# Fitting a minibinder to acyl carrier protein

One serine sets this site apart: in acyl carrier proteins, it bears the phosphopantetheine arm that holds growing fatty acids. On this target, an acyl carrier protein from Alphaproteobacteria, it lies among nonpolar side chains bordered by acidic ones.

Target sequence: MSADSETSQEPVAEGAKAAAKPLPSRAVIDETLRSILVDVLGLDADDVETFDRDTGLFGELPELDSMAVAGLLTEIEDRLEIVIEDDEVDGEMLETFGGLMDFIETKTLLD

Starting minibinder, 64 residues: PPPRYAAVSEAAVSKIIEILKDMMRRLKLPKKMVEEVEALKEKPREEAERLFAEFFEIVKRAKQ

Computed backbone of the complex, before any changes:
């Protein structure tokens, strides 16, 4: 009986591994990154919701200044619980929304 | 409401330096400028933050 596929609610406290942190899905990373952009850059949430992979960040958003970059990286590390090392960053990761999404997703899958 | 980032960590400063250096190299800006950005690691935090803004503007203008 494989009826567990229909359980619409996941049981809480399931198993001894409940303390293990699940890896965020791409959808969760996407939602988190958009929220970080709103919070750090002070952008309108409705505008950020329209961002797609080709939406320009550095050089296109005047709000993305040096302090904003620092805050952005800090919030990414904090909210997604990853560590970004100096040898992992480059200028390309900040060019577009999709580029930054790809960078973050790669980090979460490797960690 | 954007929070104040007065507590920018040394780790964040180091990453900004690496990002700036990479952008400058891709844009073929002078090697001396890359060295000036590297030297920001040795400057007082307040001065480094001000200079970051200036270097970011240089890079943005070079991309246009």
């Amino acid at each position: 009986m494989s009826a567990d596929s229909e359980t619409s609610q996941e049981p809480v406290a399931e198993g001894a591994k409940a303390a293990a942190k699940p890896l965020p899905s791409r959808a969760v990373i996407d939602e988190t990154l958009r929220s970080i952009l709103v919070d750090v850059l002070g952008l309108d949430a409705d505008d950020v919701e329209t961002f797609d992979r080709d939406t320009g960040l550095f050089g296109e958003l005047p709000e993305l200044d040096s302090m904003a970059v620092a805050g952005l990286l800090t919030e990414i590390e904090d909210r997604l619980e990853i560590v970004i090392e100096d040898d992992e960053v480059d200028g390309e990761m900040l060019e577009t929304f999709g580029g930054l999404m790809d960078f973050i997703e790669t980090k979460t899958l490797l960690d | 409401p954007p929070p104040r980032y007065a507590a920018v960590s040394e780790a964040a400063v180091s990453k900004i330096i690496e990002i700036l250096k990479d952008m400058m190299r891709r844009l073929k800006l002078p090697k001396k400028m890359v060295e000036e950005v590297e030297a920001l690691k040795e400057k007082p935090r307040e001065e480094a933050e001000r200079l970051f803004a200036e270097f970011f503007e240089i890079v943005k203008r070079a991309k246009q």

All structures and effects on binding described here are computed predictions, not laboratory measurements. Each variant is made from and compared with the working design, the best so far. Mutations are always in the binder.

## Asp22Tyr

Problem: Asp22, in binder helix 1, hydrogen-bonds to the backbone of target Gly91 but lies against the like-charged Asp90. How does tyrosine fare here?

Solution: Predicted binding is reduced. The ring touches target Asp90, Gly91 and Glu92, but the hydrogen bond disappears, which may outweigh any relief from repulsion. Binder Lys15 also loses target Glu85, and binder Lys60 and Lys63 leave target Phe58.

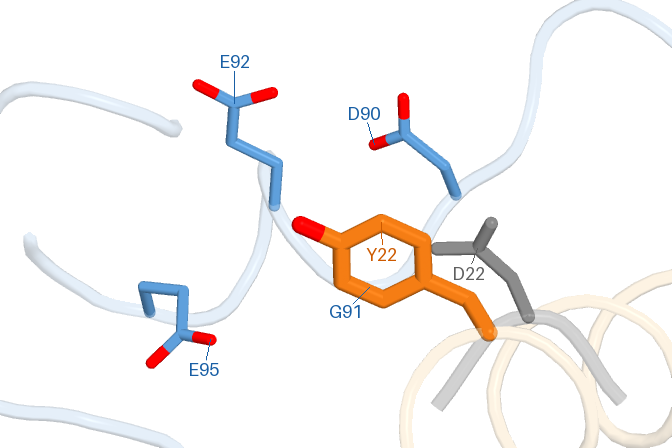
Asp22Tyr, with the old side chain gray, the new one orange, and target Asp90, Gly91, Glu92 and Glu95 blue. Only one of the repeated predictions is pictured each time, with dashes for its possible hydrogen bonds; a bond that most other predictions lack is treated as absent in the text.

## Asp22His

Problem: Histidine is a smaller ring that can donate or accept hydrogen bonds. What happens when it replaces Asp22 beside target Asp90 and Gly91?

Solution: The mutation is predicted to destabilize the complex. His22 still meets Asp90 but makes no bond to Gly91, the likely cost. Binder Lys15 again parts from target Glu85.

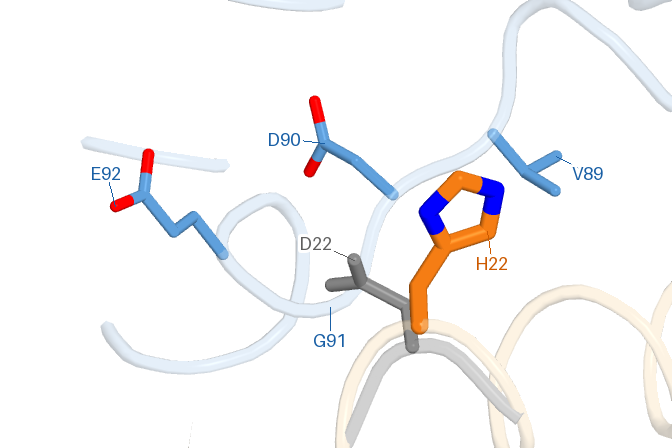
Asp22His beside target Val89, Asp90, Gly91 and Glu92.

## Asp22Trp

Problem: What follows from setting tryptophan, the largest side chain, against target Asp90 and Gly91 in place of Asp22?

Solution: Predicted binding is again reduced. Trp22 spreads over target Asp90, Gly91 and Glu92, yet added surface seems a poor substitute for the backbone bond. Binder Tyr5 and Lys15 lose touch with target Gly71 and Glu85, respectively.

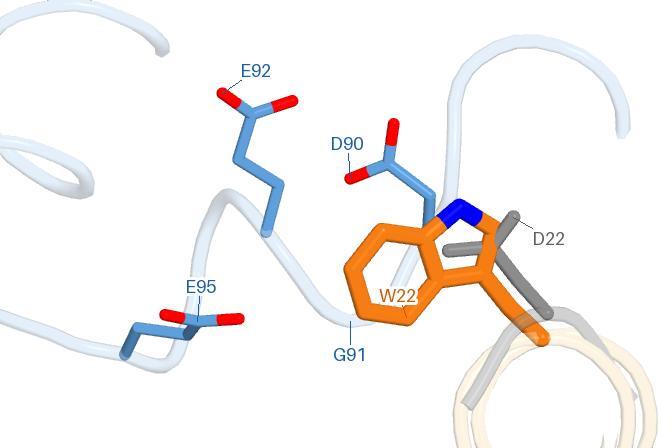
Asp22Trp with target Asp90, Gly91, Glu92 and Glu95.

## Met23Trp

Problem: Met23, in helix 1, rests against target Phe58 and Gly91. How does tryptophan compare?

Solution: Predicted binding is essentially unchanged, so methionine stays. Trp23 keeps both partners and reaches target Leu94, while binder Tyr5 loses target Gly71. Gain and loss may cancel.

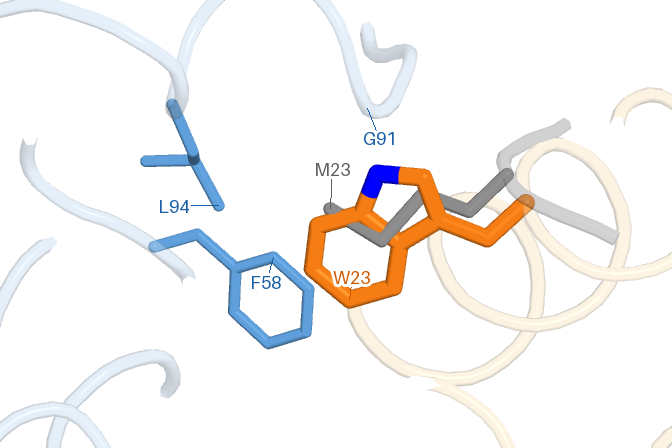
Met23Trp near target Phe58, Gly91 and Leu94.

## Asp22Asn

Problem: Asparagine has nearly the shape of Asp22 without the charge. What does it do next to target Asp90 and Gly91?

Solution: It is predicted to destabilize the complex. Asn22 bonds to the backbone of target Val89 instead of Gly91, and binder Lys15 loses target Glu85. Every replacement tried forfeits the Gly91 bond, suggesting that a well-placed carboxylate is worth the nearby like charge.

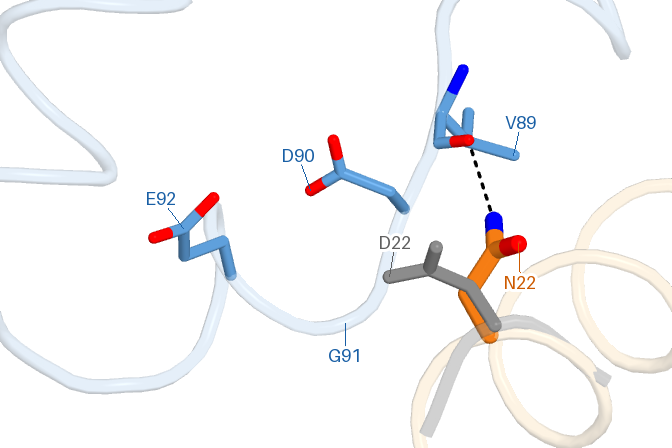
Asp22Asn alongside target Val89, Asp90, Gly91 and Glu92.

## Val8Leu and Ala11Arg

Problem: Val8, in a binder loop, contacts target Met67 and Ala70, while Ala11 in helix 1 only grazes target Asp86. What if they become leucine and arginine?

Solution: Predicted binding is improved, and both mutations enter the working design. Leu8 keeps valine's partners. Arg11 forms a salt bridge with target Glu77 and hydrogen-bonds to the Ile84 backbone, although binder Tyr5 loses target Gly71. A long positive side chain plausibly suits this acidic edge, but this variant cannot divide the credit.

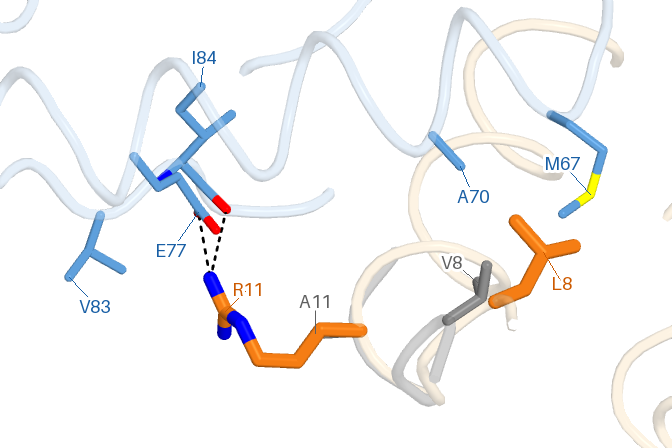
Val8Leu and Ala11Arg with target Met67, Ala70, Glu77, Val83 and Ile84.

## Met23Ile

Problem: How does branched isoleucine compare with flexible Met23 against target Phe58 and Gly91?

Solution: The variant leaves predicted binding about unchanged and is set aside. Ile23 holds the same contacts, and binder Arg4 gains a salt bridge to target Asp65. Position 23 appears to accept varied nonpolar shapes.

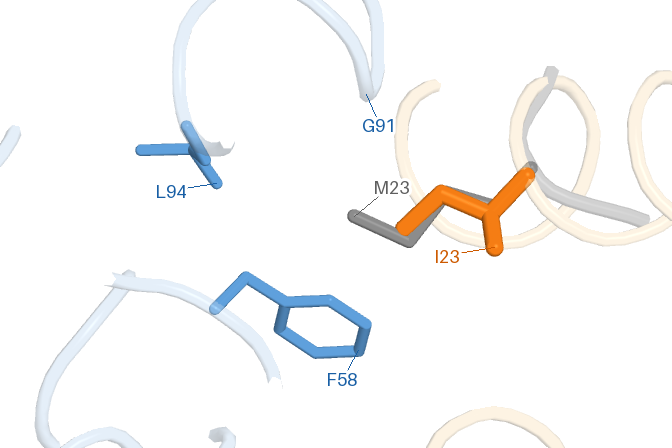
Met23Ile beside target Phe58, Gly91 and Leu94.

## Phe56Val

Problem: Phe56, in binder helix 3, sits among target Phe58, Asp65, Ser66 and Val69. What is the effect of the smaller valine?

Solution: Predicted binding is greatly reduced. The binder can no longer be placed with confidence, so new contacts cannot be described. Valine is probably too short to fill the ring's space.

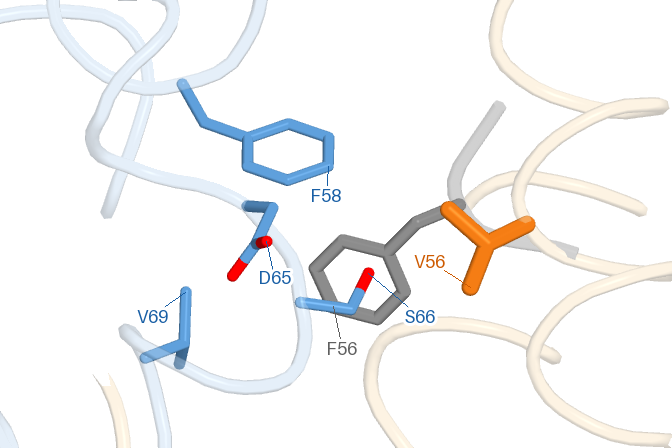
Phe56Val with target Phe58, Asp65, Ser66 and Val69.

## Arg4Lys

Problem: Arg4, in the binder's opening loop, only brushes target Thr74, Glu75 and Asp78. Does lysine make a difference?

Solution: Predicted binding is practically unchanged, and arginine remains. Lys4 forms a salt bridge with target Glu75, but an ion pair on a presumably mobile, water-exposed loop may be worth little.

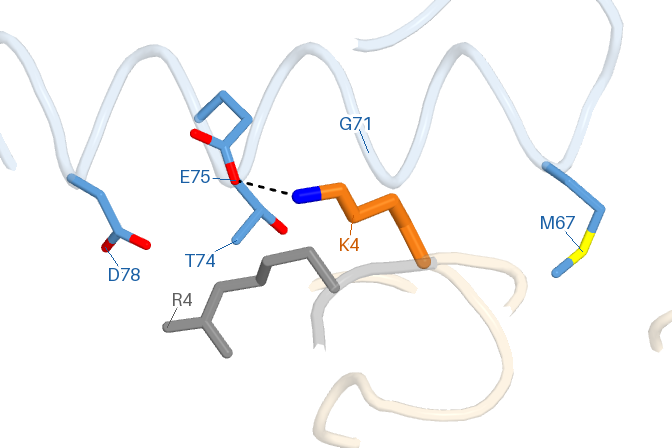
Arg4Lys near target Thr74, Glu75 and Asp78.

## Ala12Thr

Problem: Ala12, in helix 1, touches target Ala70. What comes of enlarging it to threonine?

Solution: The mutation is predicted to stabilize the complex and is carried forward. Thr12 still meets Ala70, while binder Ser14 and Lys15 gain contact with target Asp86. The extra bulk may seat the helix more snugly.

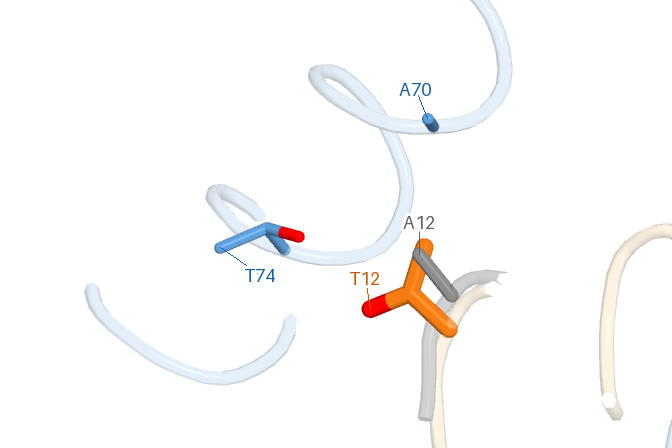
Ala12Thr beside target Ala70 and Thr74.

## Arg26Glu and Phe56Ile

Problem: Arg26 in helix 1 forms a salt bridge with target Glu92, and binder Phe56 touches target Phe58, Ser66 and Val69. How do glutamate at 26 and isoleucine at 56 fare together?

Solution: The pair is predicted to destabilize the complex severely. The binder sits differently, with Ile56 against target Met67 and Glu26 lacking a consistent partner. Charge repulsion and loss of the ring could both contribute.

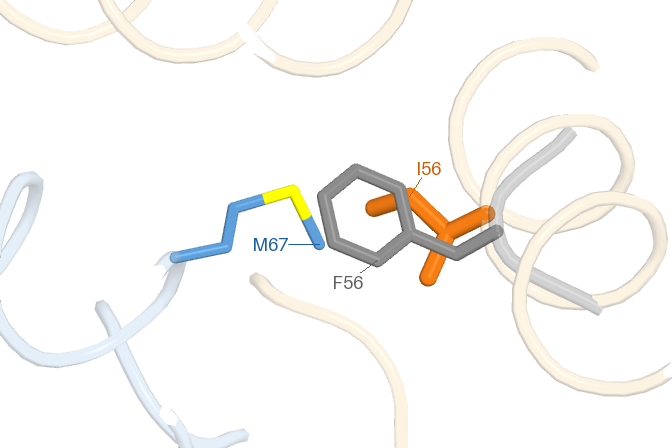
Phe56Ile near target Met67, with the previous binder superimposed on this variant's pose.

## Phe56Ile

Problem: With binder Arg26 retained, what happens when isoleucine replaces Phe56 against target Phe58, Ser66 and Val69?

Solution: Predicted binding is sharply reduced by this mutation alone. Ile56 keeps Phe58 and Ser66 but misses Val69, and binder Lys15 loses target Val89. New contacts from binder Leu8 to target Ala70, and from binder Phe52 to target Ser66 and Met67, do not compensate. Like valine, isoleucine apparently lacks the ring's reach.

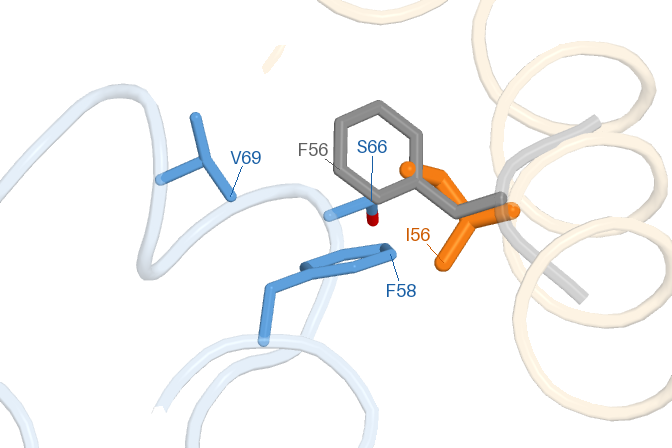
Phe56Ile with target Phe58, Ser66 and Val69.

## Val59Leu

Problem: Val59, in binder helix 3, leans on target Phe58. What does the longer leucine do?

Solution: With predicted binding roughly unchanged, valine stays. Leu59 touches the same ring and nothing new, so its extra carbon probably adds little buried surface.

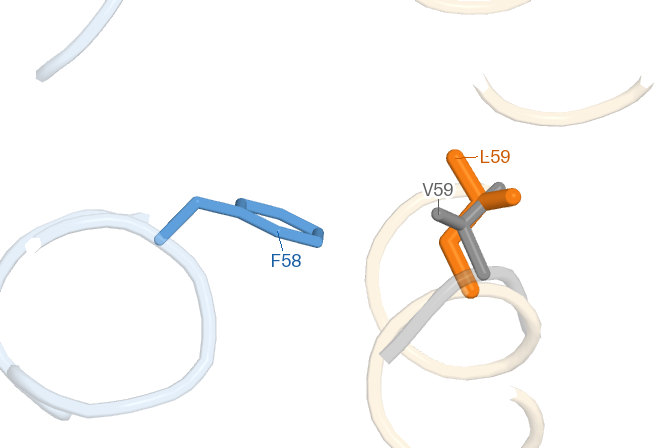
Val59Leu next to target Phe58.

## Ile16Leu

Problem: Ile16, in helix 1, contacts target Ala70. Leucine has the same atoms but branches farther from the backbone. Does that matter?

Solution: Predicted binding is improved, and Leu16 joins the working design. It reaches target Val69 as well as Ala70, suggesting a closer fit to this nonpolar patch. Leucine's greater preference for helices may also help.

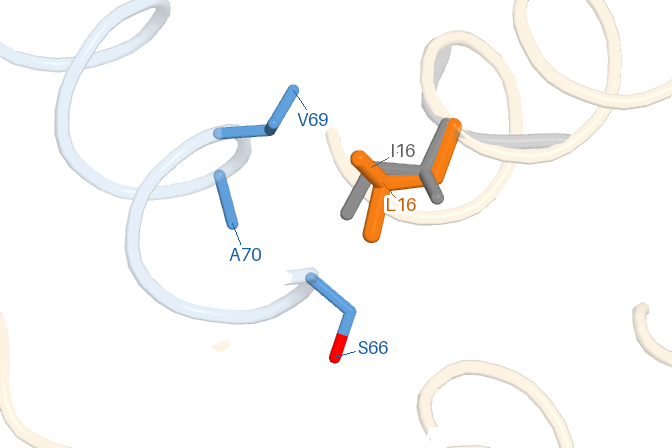
Ile16Leu with target Ser66, Val69 and Ala70.

## Leu8Val

Problem: Loop residue Leu8 now touches only target Met67. What results from restoring valine?

Solution: The reversal is predicted to destabilize the complex, so leucine stays. Val8 contacts target Met67 and Ala70, binder Ser14 gains a hydrogen bond to target Asp86, and binder Phe52 meets target Ser66. These gains do not explain the outcome, but the comparison shows that leucine itself is favored in this background.

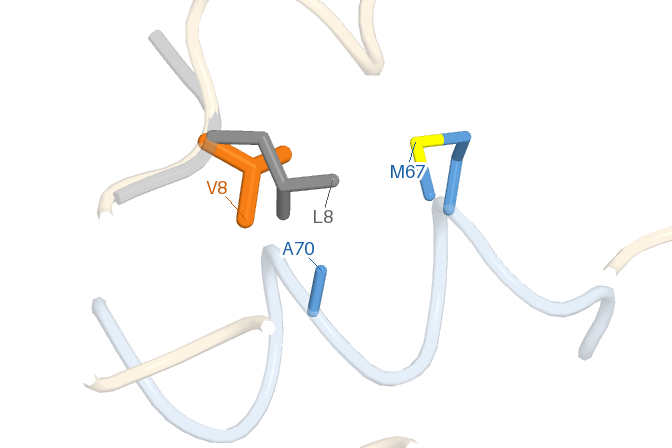
Leu8Val beside target Met67 and Ala70.

## Phe52Ile

Problem: Phe52, in binder helix 3, makes only glancing contact with target Ser66. How does isoleucine fare?

Solution: The mutation is predicted to stabilize the complex and is kept. Ile52 likewise scarcely reaches Ser66. Binder Leu8 regains target Ala70 and binder Ser14 hydrogen-bonds to target Asp86, while binder Lys60 loses its bond to the backbone of target Leu64. The effect may be indirect, perhaps through how the binder's helices settle together.

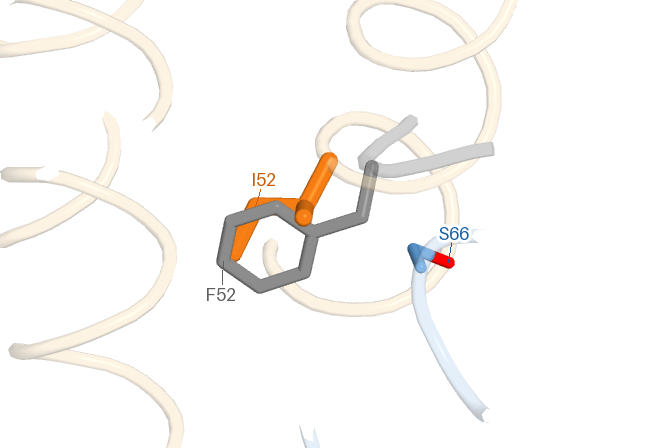
Phe52Ile near target Ser66.

## The resulting design

The best design overall carries Val8Leu, Ala11Arg, Ala12Thr, Ile16Leu and Phe52Ile. Its predicted binding is greatly improved over the start, and its interface is modelled with confidence.

Final sequence: PPPRYAALSERTVSKLIEILKDMMRRLKLPKKMVEEVEALKEKPREEAERLIAEFFEIVKRAKQ

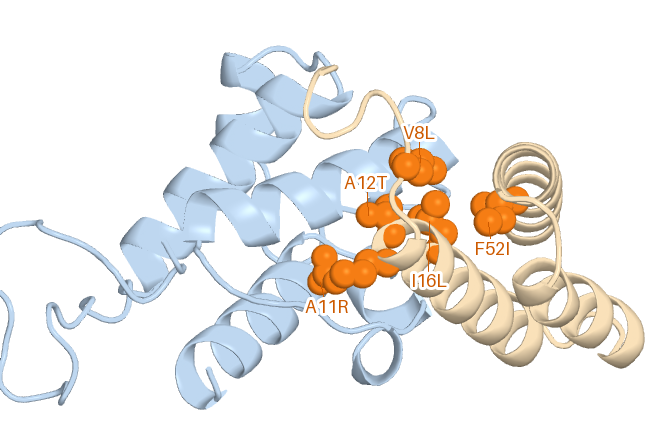
The whole final complex, with the target pale blue, the binder pale orange and side chains that differ from the start as orange spheres.

## What this target wants from a binder

The predictions favor a nonpolar center built on binder Phe56, whose ring spans target Phe58, Ser66 and Val69. Beside it, they prefer leucines at binder positions 8 and 16 and threonine at 12, covering target Met67, Val69 and Ala70. Binder positions 23 and 59 tolerate the other nonpolar side chains tried against target Phe58, while binder position 52 does better with isoleucine than phenylalanine.

Around that center, the favored design matches acids with bases: binder Arg11 and Lys15 with target Glu77, binder Arg26 with target Glu92, and binder Lys63 with target Glu95. None of these is tested alone, and an extra salt bridge from binder position 4 brings no clear predicted gain. Position 22 favors aspartate despite its acidic neighbor, apparently for the bond to the backbone of target Gly91.

Above all, the predictions argue against trading the binder's Phe56 ring for a smaller branched side chain. They also disfavor shortening Leu8 to valine, or replacing Asp22 merely because a like charge lies nearby.